Biochemist: How can one small protein suit both a greasy, aromatic helix and a patch where hydrophobic side chains lie among lysines and arginines? That is the problem posed by our target, a ribosomal protein L7/L12 C-terminal domain-containing protein from Rhodanobacteraceae.

The target sequence: MMDLTTYPWAWPVLAFAAGFLLARMIYRRTDTHAAPRRDISDSEIDAALRSRQTIEAIKLYRQRTGCDLKEAKTAIQARAARLDITP

The starting minibinder, with 73 residues in three helices: SEAEEILDLIEDLLEAVEEKPELEDKETLKSILKSNKSIAEEAKKDPNSEEAKMLLKMIMIILGAIFDIVANN

The predicted pose of the binder on its target:
């Protein structure tokens, strides 16, 4: 069994965060996710990166590819480096 | 490292939240992001700890929820 006493202060903090976000999700239960858009162009993603809108670039990449957040962040970070953009 | 990737994402989310003046619960979301940042920084100090890895996994789930809020509002 893993020892959870090394970071005893952290677990209440994360529990609060999870509880708040769950409650907010329940309260606003009908947030509409954007439909997948395979037609999103590279120039659209690059424009978001050049405007330093990293979250928008990640959103567009996820809408086009359907990948999870971690994969999308990694892909966008690599893309910004290839384009010589500091995120 | 996984911790550094999470820290980069937290900074992206903090910037995005701050640029949305009408975002509901903005100050609470910022507090959650800052608290998660502090935890990830501590977890980075011992990357082989299984507890640190569990904390980072939980943080990633929380960041996913915040991302959905910020990206779609």
């Amino acid at each position: 069994m893993m020892d959870l006493t090394t970071y005893p202060w952290a677990w209440p903090v994360l529990a609060f965060a999870a509880g708040f976000l769950l409650a907010r999700m329940i309260y606003r239960r009908t947030d509409t996710h954007a439909a997948p858009r395979r037609d999103i162009s590279d120039s659209e993603i690059d424009a978001a990166l050049r405007s330093r809108q990293t979250i928008e670039a990640i959103k567009l990449y996820r809408q086009r590819t359907g990948c999870d957040l971690k994969e999308a962040k990694t892909a966008i970070q690599a893309r910004a480096a290839r384009l010589d953009i500091t995120p | 490292s996984e911790a550094e990737e999470i820290l980069d994402l937290i900074e992206d989310l903090l910037e995005a939240v701050e640029e949305k003046p009408e975002l509901e619960d903005k100050e609470t979301l910022k507090s959650i992001l800052k608290s998660n940042k502090s935890i990830a920084e501590e977890a980075k100090k011992d990357p082989n700890s299984e507890e640190a890895k569990m904390l980072l996994k939980m943080i990633m789930i929380i960041l996913g929820a915040i991302f959905d809020i910020v990206a779609n509002n």

Structural biologist: Every structure and every effect on binding here comes from a computer model's assessment of the interface, not from measurement.

Biochemist: Is predicted binding stronger or weaker for the L9P/A71V variant?

Structural biologist: Far weaker. Binder Leu9 originally rests against target Leu69, and Ala71 against target Lys59, but the variant cannot be placed reliably. Proline may disrupt helix 1, though neither change is tested alone.

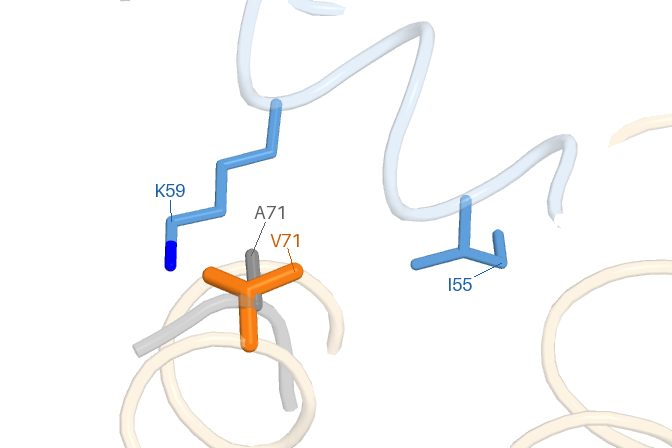
A71V beside target Ile55 and Lys59, with the old side chain gray, the new one orange and target residues blue. The close-ups each come from a single predicted structure, whose polar contacts are dashed; some don't hold up in repeat predictions, and the text doesn't count them.

Biochemist: Would L13V count as an affinity-maturing change?

Structural biologist: No, it erodes predicted affinity. Leu13 in helix 1 meets target Ile55, whereas valine only grazes target Leu69. Binder Asp12 also loses Ile55, so the shorter side chain probably loosens this patch.

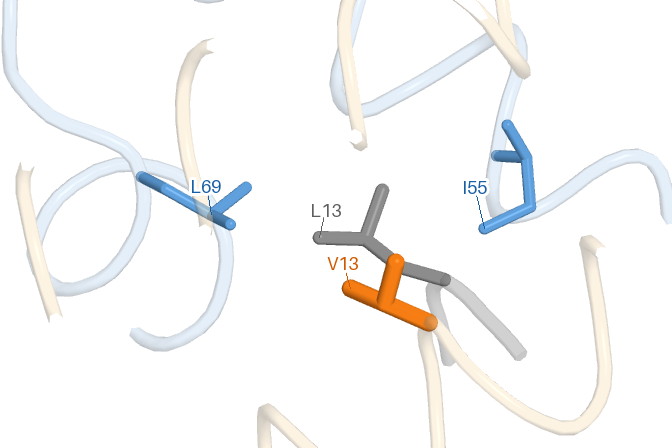
L13V with target Ile55 and Leu69.

Biochemist: Does the F67I variant bind more tightly than the running best?

Structural biologist: No, far less tightly in the model. From helix 3, Phe67 reaches target Ile55, Ile58, Lys59, Arg62 and Leu69. Isoleucine keeps only Ile55 and Leu69, apparently underfilling the pocket, and two helix 1 salt bridges disappear.

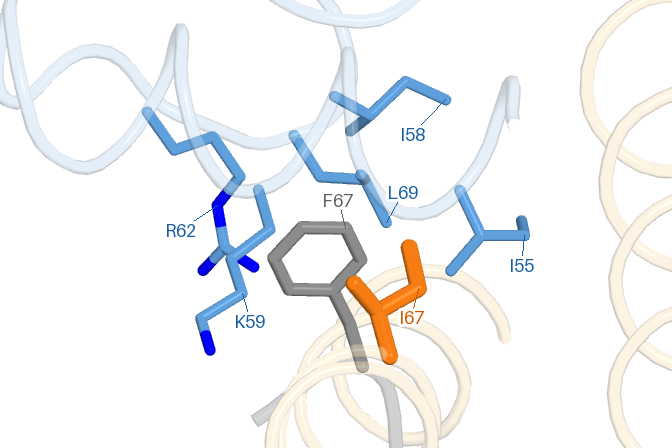
F67I amid target Ile55, Ile58, Lys59, Arg62 and Leu69.

Biochemist: Would switching to E5D improve our hit?

Structural biologist: No, it's predicted to be a lateral change. Glu5 in helix 1 only brushes target Lys70 and Thr74, so little seems lost when the shorter aspartate makes no lasting contact.

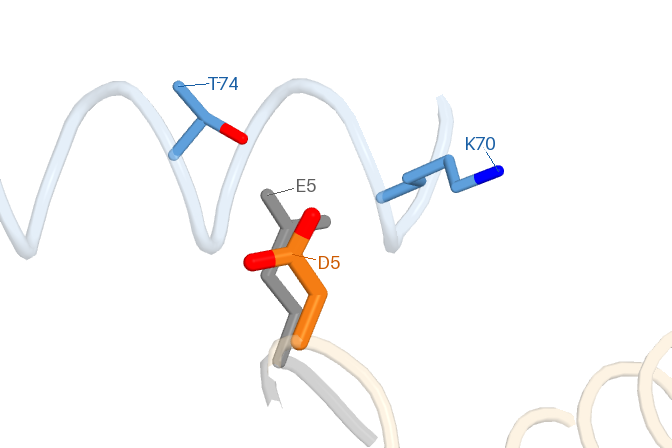
E5D near target Lys70 and Thr74.

Biochemist: Is T28S harmful or helpful to the complex?

Structural biologist: Neither; it's computed as roughly neutral. Both side chains lie against target Phe20 from helix 2, suggesting that threonine's methyl group is dispensable.

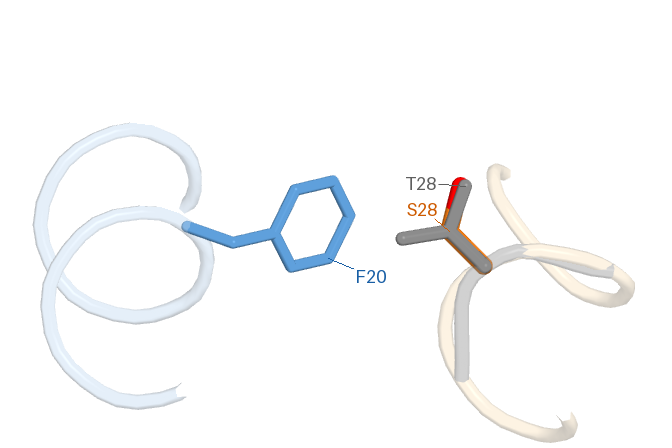
T28S beside target Phe20.

Biochemist: Stronger or weaker binding for G64E?

Structural biologist: Stronger, the model predicts, making this the running best. Gly64 in helix 3 scarcely reaches target Leu69. Glutamate lies against that leucine, hydrogen-bonds to its backbone and forms a salt bridge with target Arg62. It seems to fill unused space with a carboxylate that has ready partners.

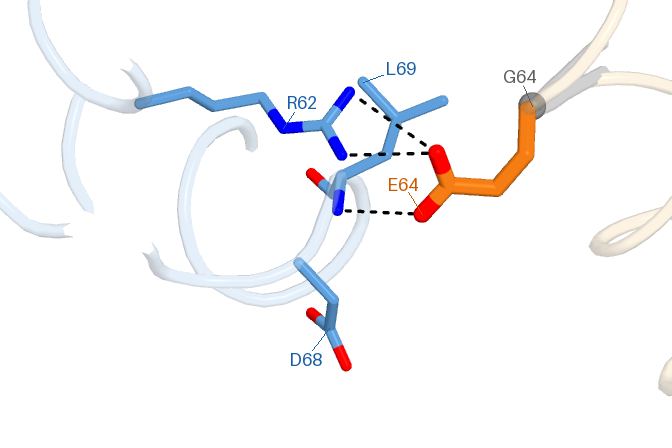
G64E with target Arg62, Asp68 and Leu69.

Biochemist: Does L55M mature affinity?

Structural biologist: No, modelled affinity stays flat. This helix 3 position keeps target Tyr7 and Trp11 while trading Ala10 for Leu14, plausibly an even hydrophobic exchange.

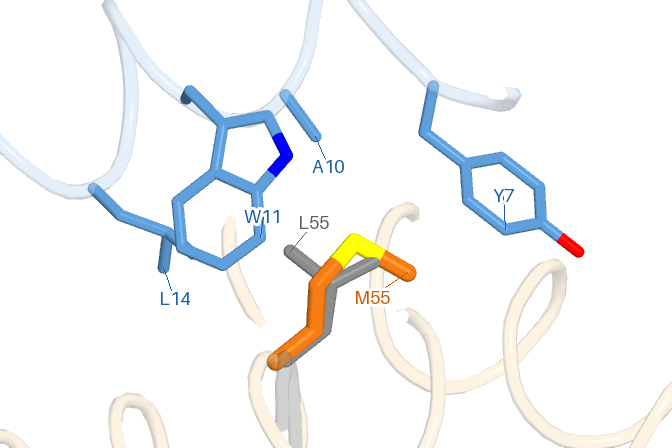
L55M among target Tyr7, Ala10, Trp11 and Leu14.

Biochemist: Does L9I give tighter binding than the running best?

Structural biologist: Yes, tighter by prediction, and it is carried forward with G64E. Both isomers touch target Leu69 and Lys73 from helix 1, so the contacts don't readily explain the gain.

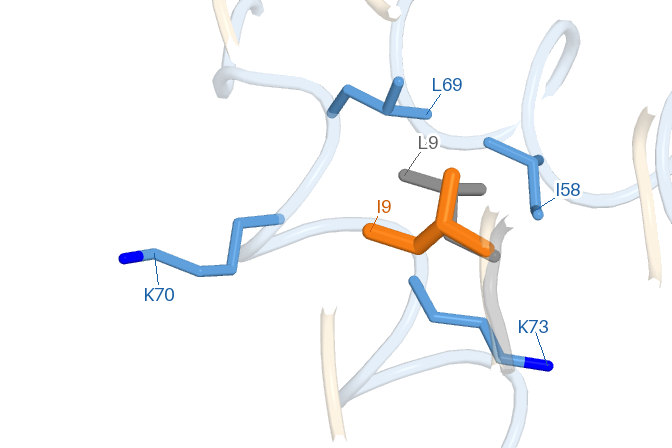
L9I near target Ile58, Leu69, Lys70 and Lys73.

Biochemist: Would swapping the running best for A43V/D68P improve our hit?

Structural biologist: Yes, a predicted improvement, and both changes stay. In helix 2, valine settles against target Tyr7, which alanine only skims. In helix 3, Asp68 by now has just glancing contact with target Thr32 and Arg62, and proline has no stable partner. Better covering the aromatic ring may help, but neither change can be credited alone.

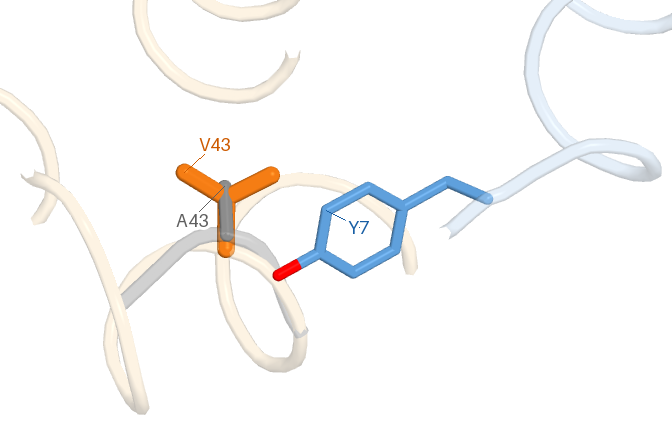
A43V beside target Tyr7.

Biochemist: Does E51S help or harm the complex?

Structural biologist: It's predicted to harm it. Glu51 in helix 3 hydrogen-bonds to target Trp11 and the backbone of Thr6 and Tyr7. Serine still touches Tyr7 but bonds instead to the backbone of target Asp3. One short hydroxyl probably cannot replace the carboxylate's network.

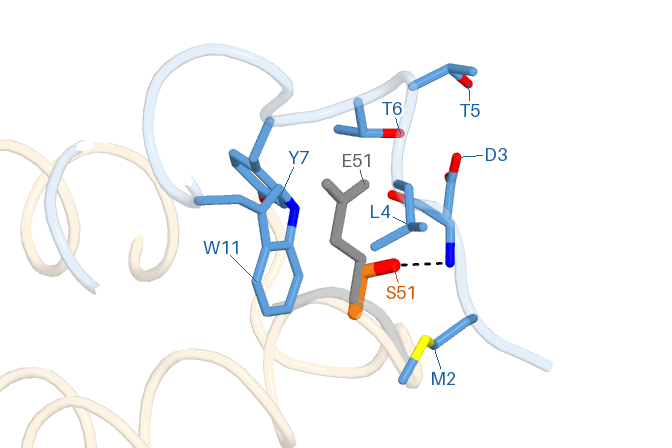
E51S with target Met2 through Tyr7, and Trp11.

Biochemist: Which word fits binding with I62L, stronger or weaker?

Structural biologist: Neither; the predictions are about equal. Leucine in helix 3 retains target Leu14 and Ala17 and adds Ala18 and Leu21. Binder Ala65 loses Leu21, however, so packing may simply be redistributed.

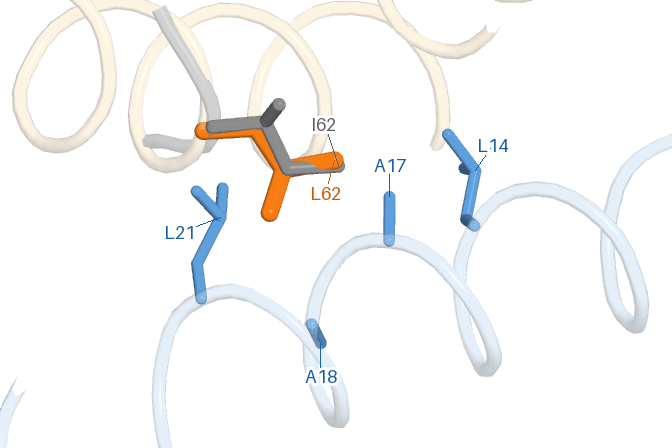
I62L facing target Leu14, Ala17, Ala18 and Leu21.

Biochemist: Would you call D12T/T28V affinity-maturing?

Structural biologist: No, expected affinity is level. In helix 1, Thr12 still touches target Ile55 and Lys73 but lacks aspartate's salt bridge to that lysine. Binder Val28 keeps target Phe20. The bridge appears expendable, at least in this pairing.

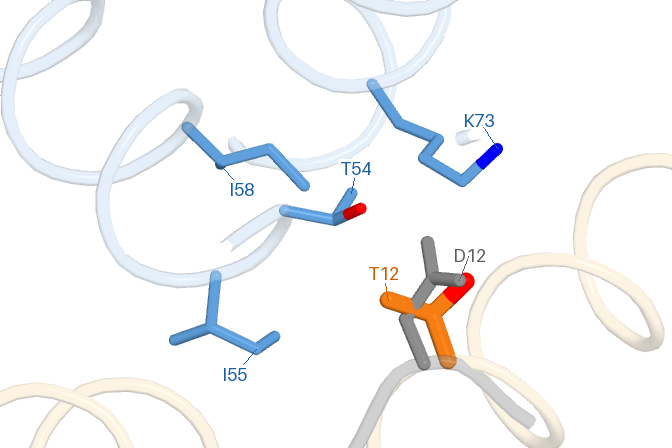
D12T near target Thr54, Ile55, Ile58 and Lys73.

Biochemist: Does E51K/L55I hold the target more tightly than the running best does?

Structural biologist: No, its predicted hold is far looser. Binder Lys51 bonds to target Thr6 but loses Tyr7 and Trp11. Binder Ile55 keeps target Tyr7 while giving up Ala10 and Trp11. Lysine cannot accept hydrogen bonds as glutamate does, and lost packing may compound that, though the two effects aren't separated.

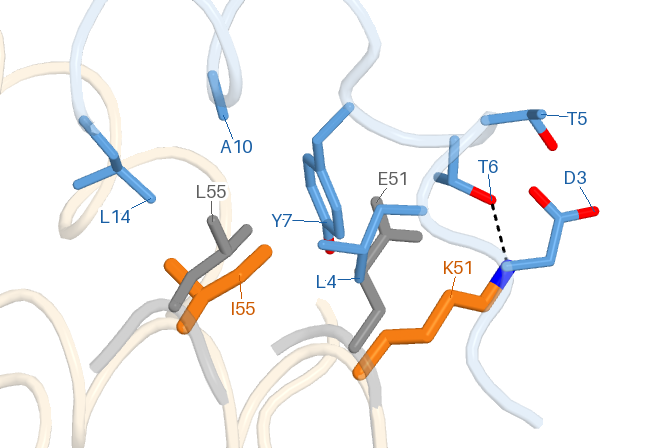
E51K/L55I with target Asp3 through Tyr7, Ala10 and Leu14.

Biochemist: Would adopting K34E give us a better hit?

Structural biologist: No, it's a sideways move in the model. Neither side chain at this helix 2 position steadily engages the target, which probably explains why charge reversal is tolerated.

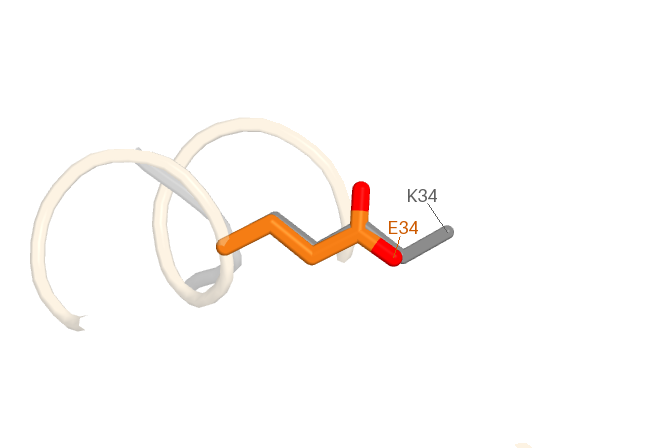
K34E, with no target residue close enough to draw.

Biochemist: Is E5M/D8S helpful or harmful?

Structural biologist: Roughly neutral, as computed. In the running best, Glu5 forms a salt bridge with target Lys70, and Asp8 a hydrogen bond with target Gln77. Methionine instead leans on target Lys73 and Thr74, while serine bonds to Lys73. These new helix 1 contacts may offset the losses.

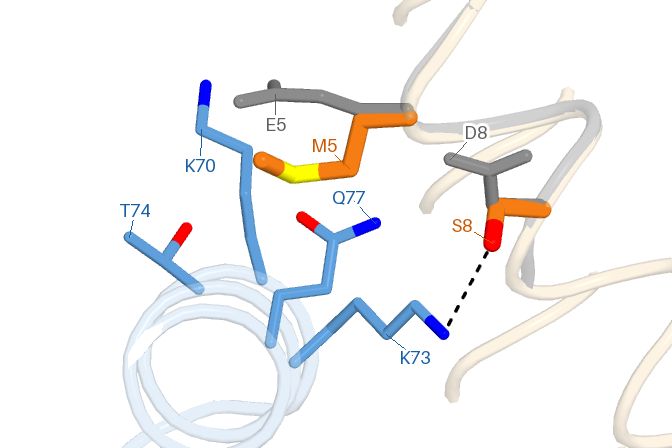
E5M/D8S near target Lys70, Lys73, Thr74 and Gln77.

Biochemist: Does S38N make binding stronger or weaker?

Structural biologist: Neither; predicted binding is about equal. Both small polar side chains merely graze target Trp9 from helix 2, so presumably little is at stake.

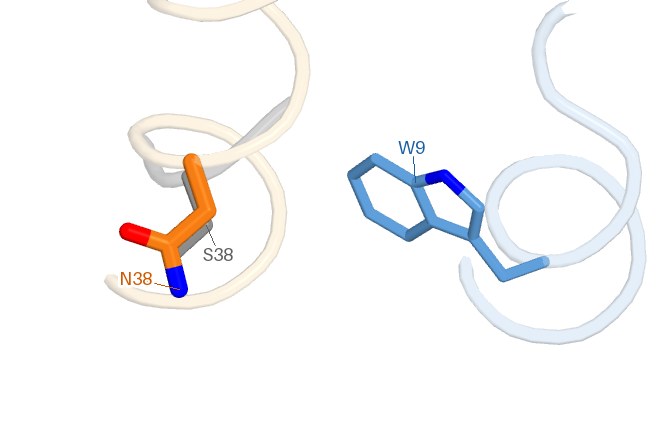
S38N beside target Trp9.

Biochemist: Which design is best overall?

Structural biologist: The one carrying L9I/A43V/G64E/D68P. Its interface is confidently modelled, and it is predicted to bind far better than the start.

Its sequence: SEAEEILDIIEDLLEAVEEKPELEDKETLKSILKSNKSIAEEVKKDPNSEEAKMLLKMIMIILEAIFPIVANN

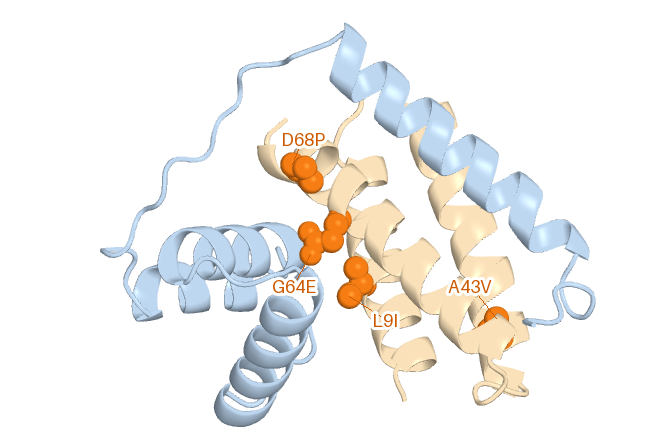
The final complex, with the target pale blue, the binder pale orange and the side chains changed by L9I/A43V/G64E/D68P as orange spheres.

Biochemist: So what does this target want from a binder?

Structural biologist: The predictions favor hydrophobic packing with well-placed carboxylates. Against the target's basic patch, they favor an aromatic ring at binder position 67, leucine at 13, isoleucine at 9 and a glutamate at 64 that reaches target Arg62 and the Leu69 backbone.

Near the start of the target's greasy helix, they favor glutamate at binder position 51 as a hydrogen-bond acceptor. Nonpolar binder residues at 32, 39, 55 and 62 cover that helix, with methionine tolerated at 55 and leucine at 62. Binder Val43 and Pro68 are supported only as a pair, while positions 5, 28, 34 and 38 accept the changes tried.

The predictions argue against shrinking binder Leu13, Glu51 or Phe67, and against the L9P/A71V and E51K/L55I combinations.